Designing a nanobody against a DUF433 domain-containing protein

What is the target? It is a DUF433 domain-containing protein from Bacteroidota, a small protein whose family is named for a domain of unknown function. The sequence used here may be one domain of a longer chain.

Target sequence: MVTDYIEQKPGVLGGKAVIKGTRIGVDLILEKIGAGESIEDLLKAYPFLSKEAILACISYGASLVRNEILIDVE

Where does the binder sit? The modelled site combines helix residues (Lys32, Asp41, Leu42, Lys44 and Ala45) with loop residues (Lys9, Val12, Gly21, Thr22, Arg23, Ile24, Glu37, Tyr46, Pro47 and Phe48). It therefore offers greasy and aromatic surface alongside charges of both signs.

What is the binder? It is a nanobody, a single antibody domain that reaches its target mainly through three loops, CDR1, CDR2 and CDR3. Residues are numbered sequentially along each chain.

Starting nanobody: EVQLQASGGGFVQPGGSLRLSCAASGYTSDILFIGWFRQAPGKEREFVSAIDVDDPDTTYYADSVKGRFTISRDNSKNTVYLQMNSLRAEDTATYYCAPLGLGPAWKYRDSPDYWGQGTQVTVSS

This is the structural model for those sequences.
């Protein structure tokens, strides 16, 4: 489940969503995937993460987009 | 560009201890973590441990070394240590230290210069 891998804590990156137990933001992971990094390369760059944690970042992003009421088309 | 130099390897009996050093020089602004890796002959390089360059209390370990190895950093942020206790024959390898994260240094990970010569640890009776 996403909540098994993602947390928001006061004092960690201003309460931004991070991978549980780290200071690695969900936004950083999504940005790198969007720039074309594979999950395998991300795991090589952060060998202490799991594939499940990276997939949870993607699922978290999907849930945020699903909950948006308006999408700016600019 | 940051340069990392591993040292402190040697021969040790099973159950013994060694402390490896990883001296850094150059810029640290692009480095998120410093990590220890090891490679035995005929095997792929594997992750051993990592420490957050900005938070020395944030550390990570491969399952095979948890409880036996401790990574630490001095106050200057120029040297990272790997204290290896309760050494076993399977810990025999060349040990390397390297920056981790998707900073600019990571793009050179396939170059021999990224990993350096490493330091040999041999555990045998």
């Amino acid at each position: 489940m996403v909540t098994d891998y993602i947390e928001q804590k006061p004092g960690v990156l201003g309460g931004k969503a991070v991978i549980k137990g780290t200071r690695i933001g969900v936004d950083l992971i999504l940005e790198k995937i969007g720039a074309g990094e594979s999950i395998e390369d991300l795991l090589k760059a952060y060998p202490f993460l799991s594939k499940e944690a990276i997939l949870a970042c993607i699922s978290y992003g999907a849930s945020l987009v699903r909950n948006e009421i308006l999408i700016d088309v600019e | 560009e940051v340069q990392l130099q591993a040292s402190g390897g040697g021969f040790v009996q099973p159950g013994g201890s060694l402390r490896l050093s990883c001296a850094a020089s150059g810029y640290t602004s692009d480095i998120l973590f410093i990590g220890w890796f090891r490679q035995a002959p005929g095997k792929e390089r594997e992750f051993v441990s990592a420490i957050d360059v900005d938070d020395p209390d944030t550390t990570y370990y491969a399952d095979s070394v948890k409880g036996r190895f401790t990574i630490s950093r001095d106050n200057s942020k120029n040297t990272v240590y790997l204290q290896m206790n309760s050494l076993r024959a399977e810990d025999t390898a060349t040990y390397y230290c390297a920056p981790l994260g998707l900073g600019p240094a990571w793009k050179y990970r396939d170059s021999p210069d990224y990993w350096g010569q490493g330091t040999q640890v041999t555990v045998s009776s």

How are the designs compared? Structures and outcomes alike are computed from modelled interfaces; no experiment has tested them. Each design changes the working design, meaning the best one so far.

What does T58Y do in CDR2? The binder's Thr58 is small and polar, and the starting model is too uncertain to assign it any contacts. The replacement outperforms the starting design in silico and becomes the working design. Tyr58 now lies against the target's Gly21, Thr22 and Arg23. A likely reason is that a broad aromatic ring covers more of this loop than threonine can.

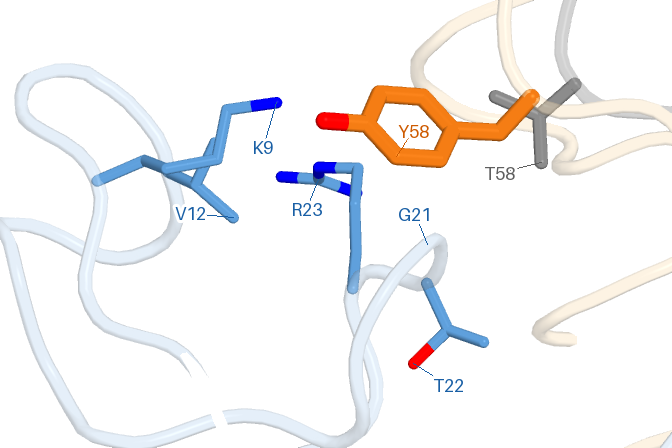
Close-up of T58Y, with the old side chain in gray, the new one in orange and the target's Lys9, Val12, Gly21, Thr22 and Arg23 in blue. Here and below, any dashes link polar atoms that lie close in one sampled model; some don't hold up in repeat predictions, and the text doesn't count them.

Can CDR1 and CDR2 change together, through L32P and D52G? In the working design, the binder's Leu32 makes only light contact with the target's Leu28 and Tyr46, while Asp52 forms a salt bridge with the target's Arg23. The pair underperforms in silico, and the working design stays. Neither new residue keeps a steady contact. Binder Asp55 picks up a salt bridge with Arg23, Tyr60 hydrogen-bonds to the backbone of Gly21 and Leu100 reaches Pro47, but Leu102 loses Leu28. Losing the charge at position 52 may contribute, though the two replacements are not separated here.

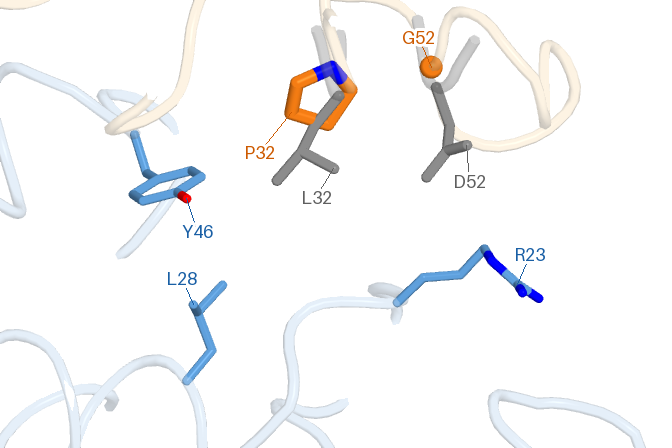
Close-up of L32P and D52G, with the target's Arg23, Leu28 and Tyr46.

What if two CDR2 contacts change at once, with D52L and Y58Q? Asp52 holds its salt bridge with the target's Arg23, and Tyr58 covers Gly21, Thr22 and Arg23. This design underperforms by a wide margin in silico and is set aside. The model no longer places the binder reliably, so no new contacts can be read. The design removes both a negative charge and an aromatic ring, and either loss could matter.

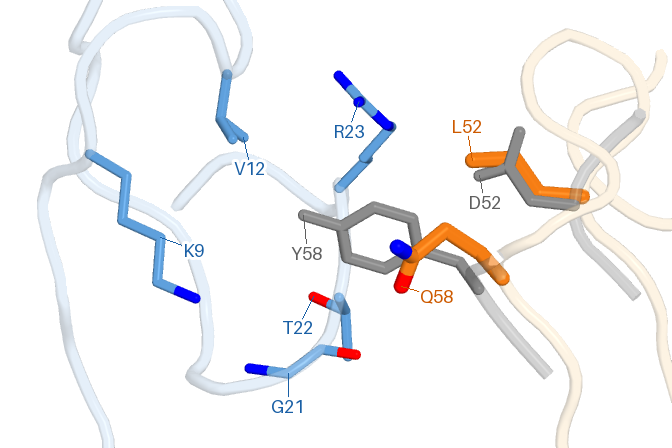
Close-up of D52L and Y58Q, with the target's Lys9, Val12, Gly21, Thr22 and Arg23.

Could a large aromatic residue nearby stand in for Tyr58? The design with D54W and Y58A poses that question. Binder Asp54 only grazes the target's Arg23, whereas Tyr58 rests on Gly21, Thr22 and Arg23. In silico the design falls far short of the working design, which remains in place. Its predicted placement is too unsure to show what Trp54 or Ala58 touches. Alanine is too small to replace the tyrosine's coverage, but the share owed to each replacement stays unknown.

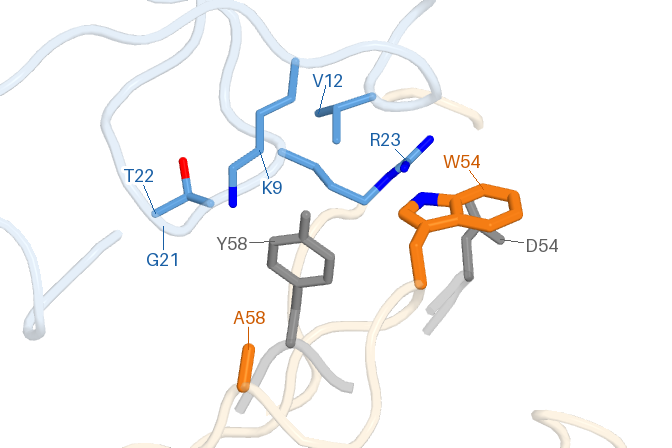
Close-up of D54W and Y58A, with the target's Lys9, Val12, Gly21, Thr22 and Arg23.

What does Y58N do on its own? The tyrosine it replaces covers the target's Gly21, Thr22 and Arg23. The design underperforms severely in silico, so Tyr58 is kept. Again there is no dependable placement from which to read contacts. Asparagine is polar but much smaller and has no ring, which probably leaves this loop poorly covered.

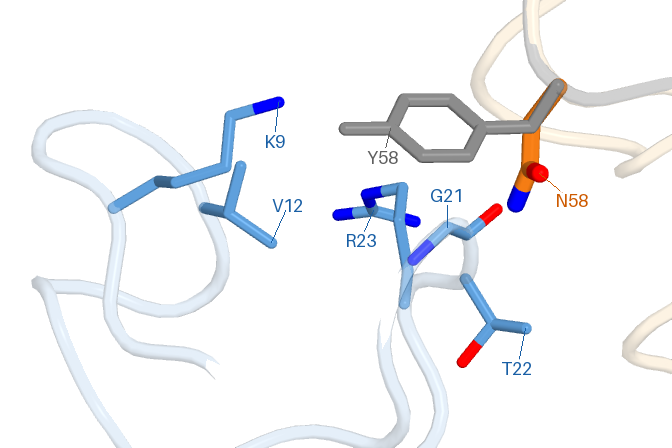
Close-up of Y58N, with the variant laid onto the earlier design's pose and the target's Lys9, Val12, Gly21, Thr22 and Arg23 shown.

How does CDR3 respond to W106N with R109W? Binder Trp106 lies against the target's Asp41 and Ala45, and Arg109 hydrogen-bonds to the backbone of Lys44. The design performs about level with the working design in silico, and is not carried forward. Asn106 now hydrogen-bonds to Asp41 and Trp109 rests on Lys44, while the backbone of binder Gly101 loses its hydrogen bond to Tyr46. New polar and aromatic contacts may offset what is lost, but the separate effects cannot be told apart.

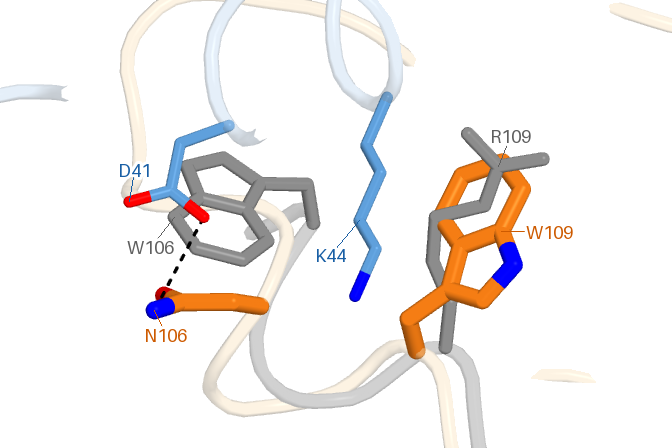
Close-up of W106N and R109W, with the old binder laid onto the new pose and the target's Asp41 and Lys44 shown.

What if the charge at position 109 is reversed, with R109D? The binder's Arg109 hydrogen-bonds to the backbone of the target's Lys44. In silico the design is roughly equal to the working design, which stays unchanged. Asp109 has no steady contact with the target. The small effect suggests that the arginine's single hydrogen bond contributes little in this version of the interface.

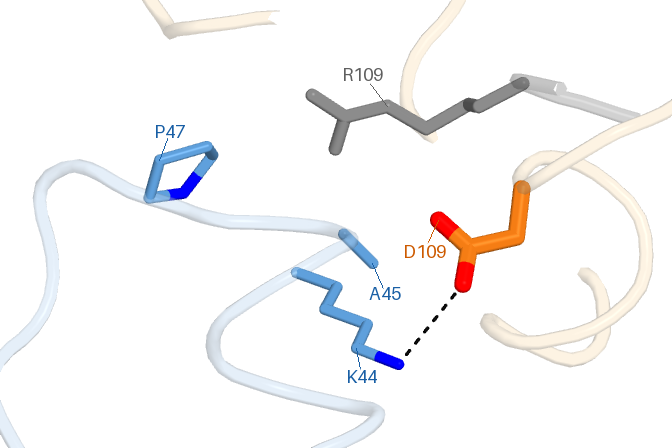
Close-up of R109D, with the target's Lys44, Ala45 and Pro47.

Does position 106 need an aromatic ring, or will W106I serve? Trp106 in CDR3 touches the target's Asp41 and Ala45. The replacement gives no clear change in silico, and the working design keeps its tryptophan. Ile106 still touches Asp41 but not Ala45, and binder Leu102 also lets go of Leu28. Isoleucine is smaller yet still greasy, which may be enough to preserve much of the tryptophan's role.

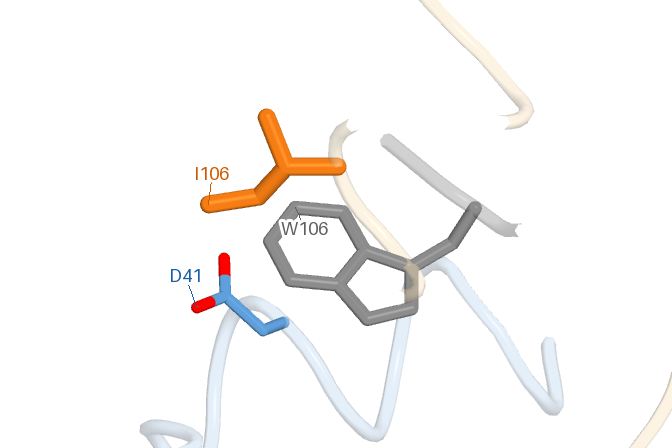
Close-up of W106I, with the old binder laid onto the new pose and the target's Asp41 shown.

Could a negative charge at position 58 exploit the target's Arg23? Y58D tests the idea, giving up a tyrosine that covers Gly21, Thr22 and Arg23. The design greatly underperforms in silico and is dropped. The model gives no trustworthy placement, so no salt bridge with Arg23 can be claimed. An opposite charge evidently does not make up for the lost ring in these predictions.

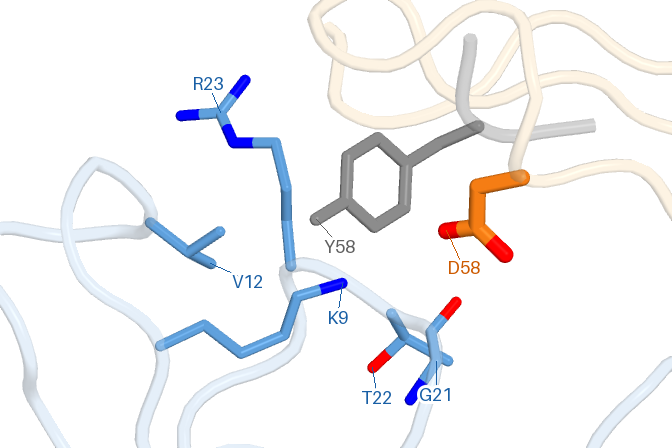
Close-up of Y58D, with the target's Lys9, Val12, Gly21, Thr22 and Arg23.

What about the reverse exchange at position 52, from acid to aromatic? D52Y removes the CDR2 aspartate that forms a salt bridge with the target's Arg23. The design underperforms in silico, and Asp52 stays. Tyr52 does lie against Arg23, and binder Tyr60 gains a hydrogen bond to the backbone of Gly21. Contact with Arg23 is thus retained without the charge pairing, whose loss is a plausible reason for the decline.

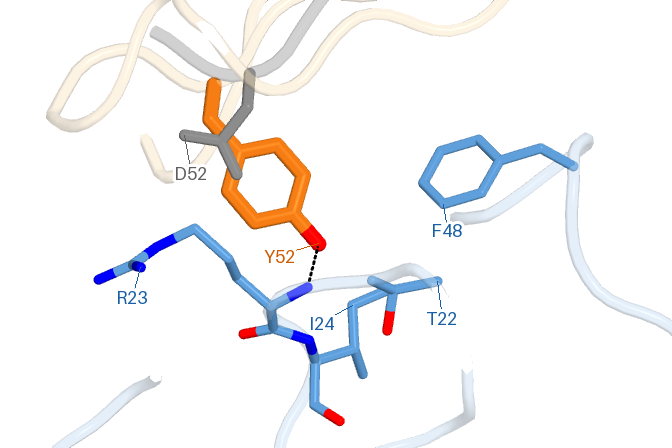
Close-up of D52Y, with the target's Thr22, Arg23, Ile24 and Phe48.

Would a long, positively charged side chain suit position 58? Y58R replaces the tyrosine that rests on the target's Gly21, Thr22 and Arg23. In silico it trails the working design by a large margin, so the tyrosine remains. Once more the model is too uncertain to reveal new contacts. Arginine is long, but it lacks an aromatic ring and would bring a second positive charge near Arg23, which may be unfavorable.

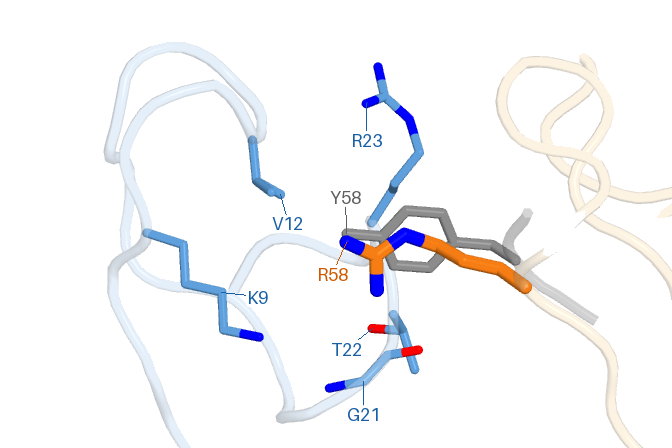
Close-up of Y58R, with the target's Lys9, Val12, Gly21, Thr22 and Arg23.

What does L102F change in CDR3? Binder Leu102 touches the target's Leu28. The replacement outperforms the working design in silico and takes its place. Phe102 moves into contact with Lys32, Glu37, Leu42, Ala45 and Tyr46. Leu100 gains contact with Pro47, and binder Gly101 exchanges its backbone hydrogen bond to Tyr46 for a backbone-to-backbone one with Ala45. The larger aromatic side chain probably helps by covering more of this mixed surface.

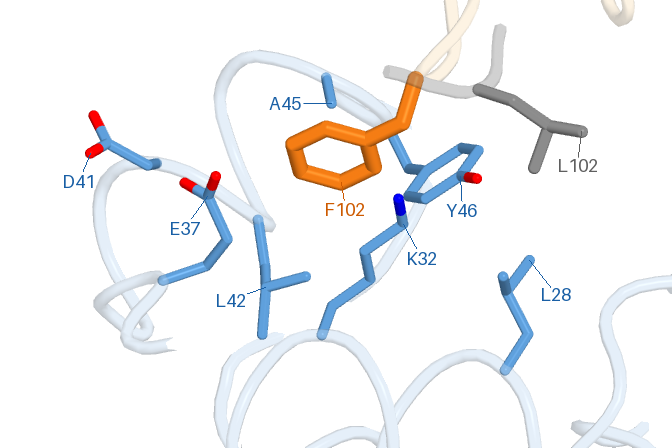
Close-up of L102F, with the target's Leu28, Lys32, Glu37, Asp41, Leu42, Ala45 and Tyr46.

Can two greasy CDR1 residues become polar, through L32Q and F33Q? Binder Leu32 meets the target's Tyr46 only lightly, while Phe33 lies against Ile24, Tyr46 and Phe48. The pair outperforms the working design in silico and is carried forward. Yet Gln32 has no steady contact, Gln33 keeps only Phe48, and binder Ala50 loses Phe48. The listed contacts shrink, so they do not explain the gain, nor do they show which glutamine matters.

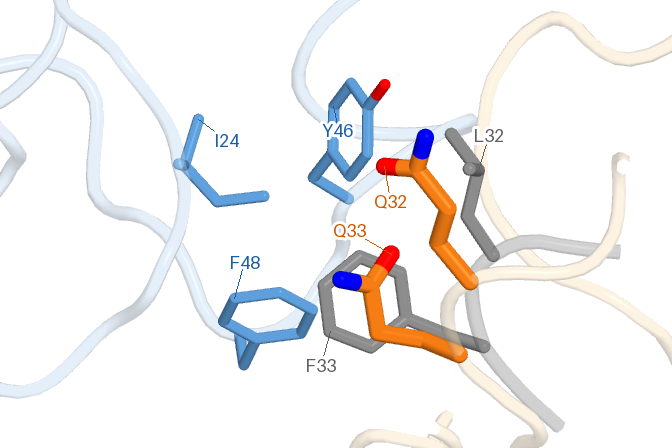
Close-up of L32Q and F33Q, with the target's Ile24, Tyr46 and Phe48.

What happens with D57S and R109F together? Binder Asp57 in CDR2 has no steady contact. Arg109 in CDR3, in this newer working design, forms a salt bridge with the target's Asp41. The design underperforms heavily in silico and is not kept. Ser57 is as free of contact as the aspartate was, while Phe109 rests on Lys44. Losing the charge pairing with Asp41 is a likely factor, though this design alone cannot rule out a part for position 57.

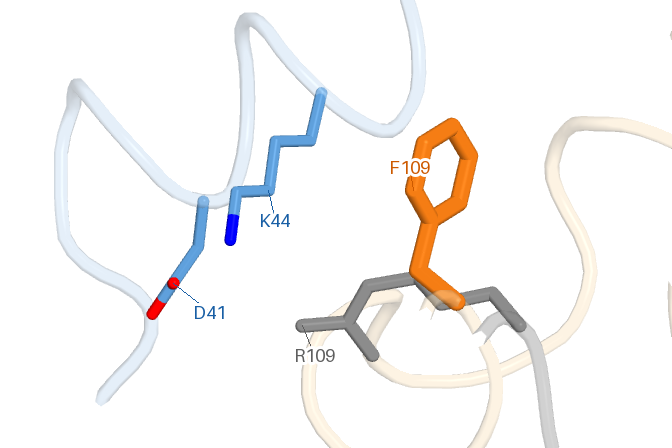
Close-up of R109F, with the target's Asp41 and Lys44.

Does an aromatic residue with a hydroxyl group do the job at position 109? R109Y again removes the salt bridge with the target's Asp41. The design underperforms in silico, and Arg109 stays. Tyr109 rests on Lys44. Elsewhere in the binder, Gln32 hydrogen-bonds to Tyr46, Ala50 touches Phe48 and Ala105 touches Ala45. Against that, Leu100 loses Phe48, Gly101 loses its backbone bond with Ala45 and Phe102 loses Lys32. The added contacts apparently do not repay the lost charge pairing and the loosened CDR3 contacts.

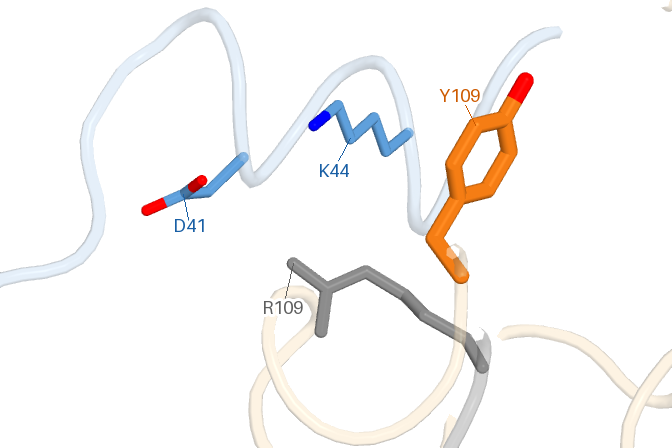
Close-up of R109Y, with the target's Asp41 and Lys44.

And R109F by itself, with Asp57 left alone? The residue replaced is the same arginine, paired with the target's Asp41. The design falls far behind in silico, so the working design stands. This shows that the phenylalanine is enough to cause a large drop without any change at position 57. Phe109 rests on Lys44, Gln32 gains a hydrogen bond and further contact with Tyr46, and Ala50 gains Phe48. The same three CDR3 contacts disappear as with tyrosine. An uncharged ring cannot replace the salt bridge, which fits the drop.

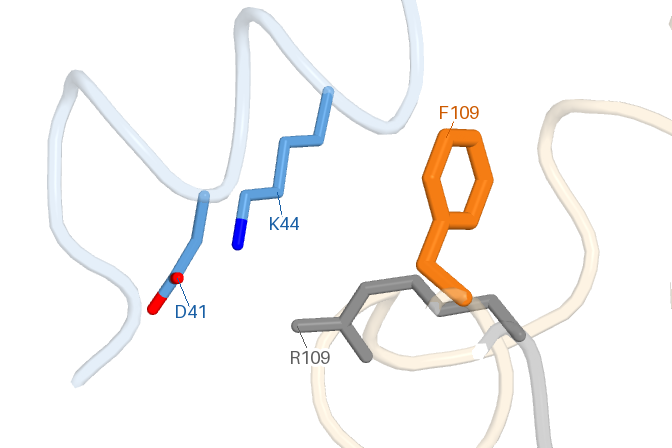
Close-up of R109F as a single replacement, with the target's Asp41 and Lys44.

Can G101D add a useful charge in CDR3? Binder Gly101 has no side chain to offer, but its backbone hydrogen-bonds with the backbone of the target's Ala45. The replacement underperforms by a wide margin in silico and is rejected. Asp101 does form a salt bridge with Lys32, as opposite charges can. However, the backbone bond is gone, Gln33 loses Phe48, and both Phe37 and Leu100 lose Pro47. One new charge pair seems a poor exchange for those losses.

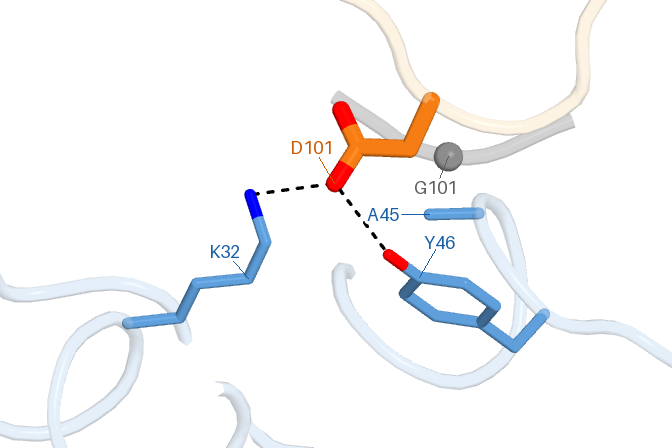
Close-up of G101D, with the target's Lys32, Ala45 and Tyr46.

Which design is the best overall? It is the one carrying T58Y, L102F, L32Q and F33Q, and it outperforms the starting design by a wide margin in silico. Its modelled interface earns only moderate confidence, and whether it binds in reality is unknown.

Best nanobody: EVQLQASGGGFVQPGGSLRLSCAASGYTSDIQQIGWFRQAPGKEREFVSAIDVDDPDYTYYADSVKGRFTISRDNSKNTVYLQMNSLRAEDTATYYCAPLGFGPAWKYRDSPDYWGQGTQVTVSS

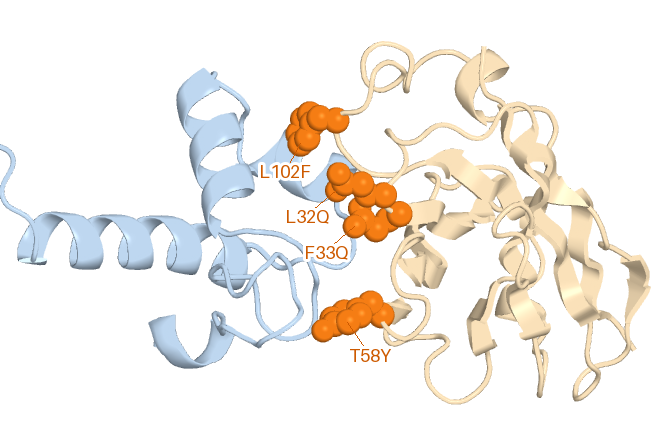
The whole final complex, with the target in pale blue, the binder in pale orange and the side chains that differ from the start as orange spheres.

What does this target want from a binder? The predictions favor a tyrosine at position 58, set against the target's Gly21, Thr22 and Arg23. Asparagine, aspartate and arginine each fail badly there alone, and glutamine and alanine fail in paired designs, so neither polarity nor charge seems to replace the ring. At position 52 they favor aspartate facing Arg23: tyrosine alone does worse, and the glycine and leucine designs also decline, though each carries a second replacement.

What should CDR3 provide? A large aromatic residue at 102 suits the patch formed by Lys32, Glu37, Leu42, Ala45 and Tyr46. Glycine at 101 is best left alone, since its backbone meets Ala45 and aspartate there costs several contacts. Arginine at 109 is worth keeping where it pairs with Asp41; phenylalanine and tyrosine both do worse in that setting. Before L102F and the CDR1 glutamines, when Arg109 was not paired with Asp41, aspartate made little difference. Position 106 looks more tolerant, as isoleucine performs about as well as tryptophan, and so does asparagine when combined with R109W.

What of the remaining surface? Binder Leu100, Phe37, Phe47 and Tyr60 supply greasy or aromatic contact around Pro47 and Phe48, but none of them is varied here, so their importance is only suggested. In CDR1, the glutamines at 32 and 33 are favored as a pair, for reasons the contacts leave open. The main thing to avoid is trading an established ring, charge pair or backbone contact for a single new interaction.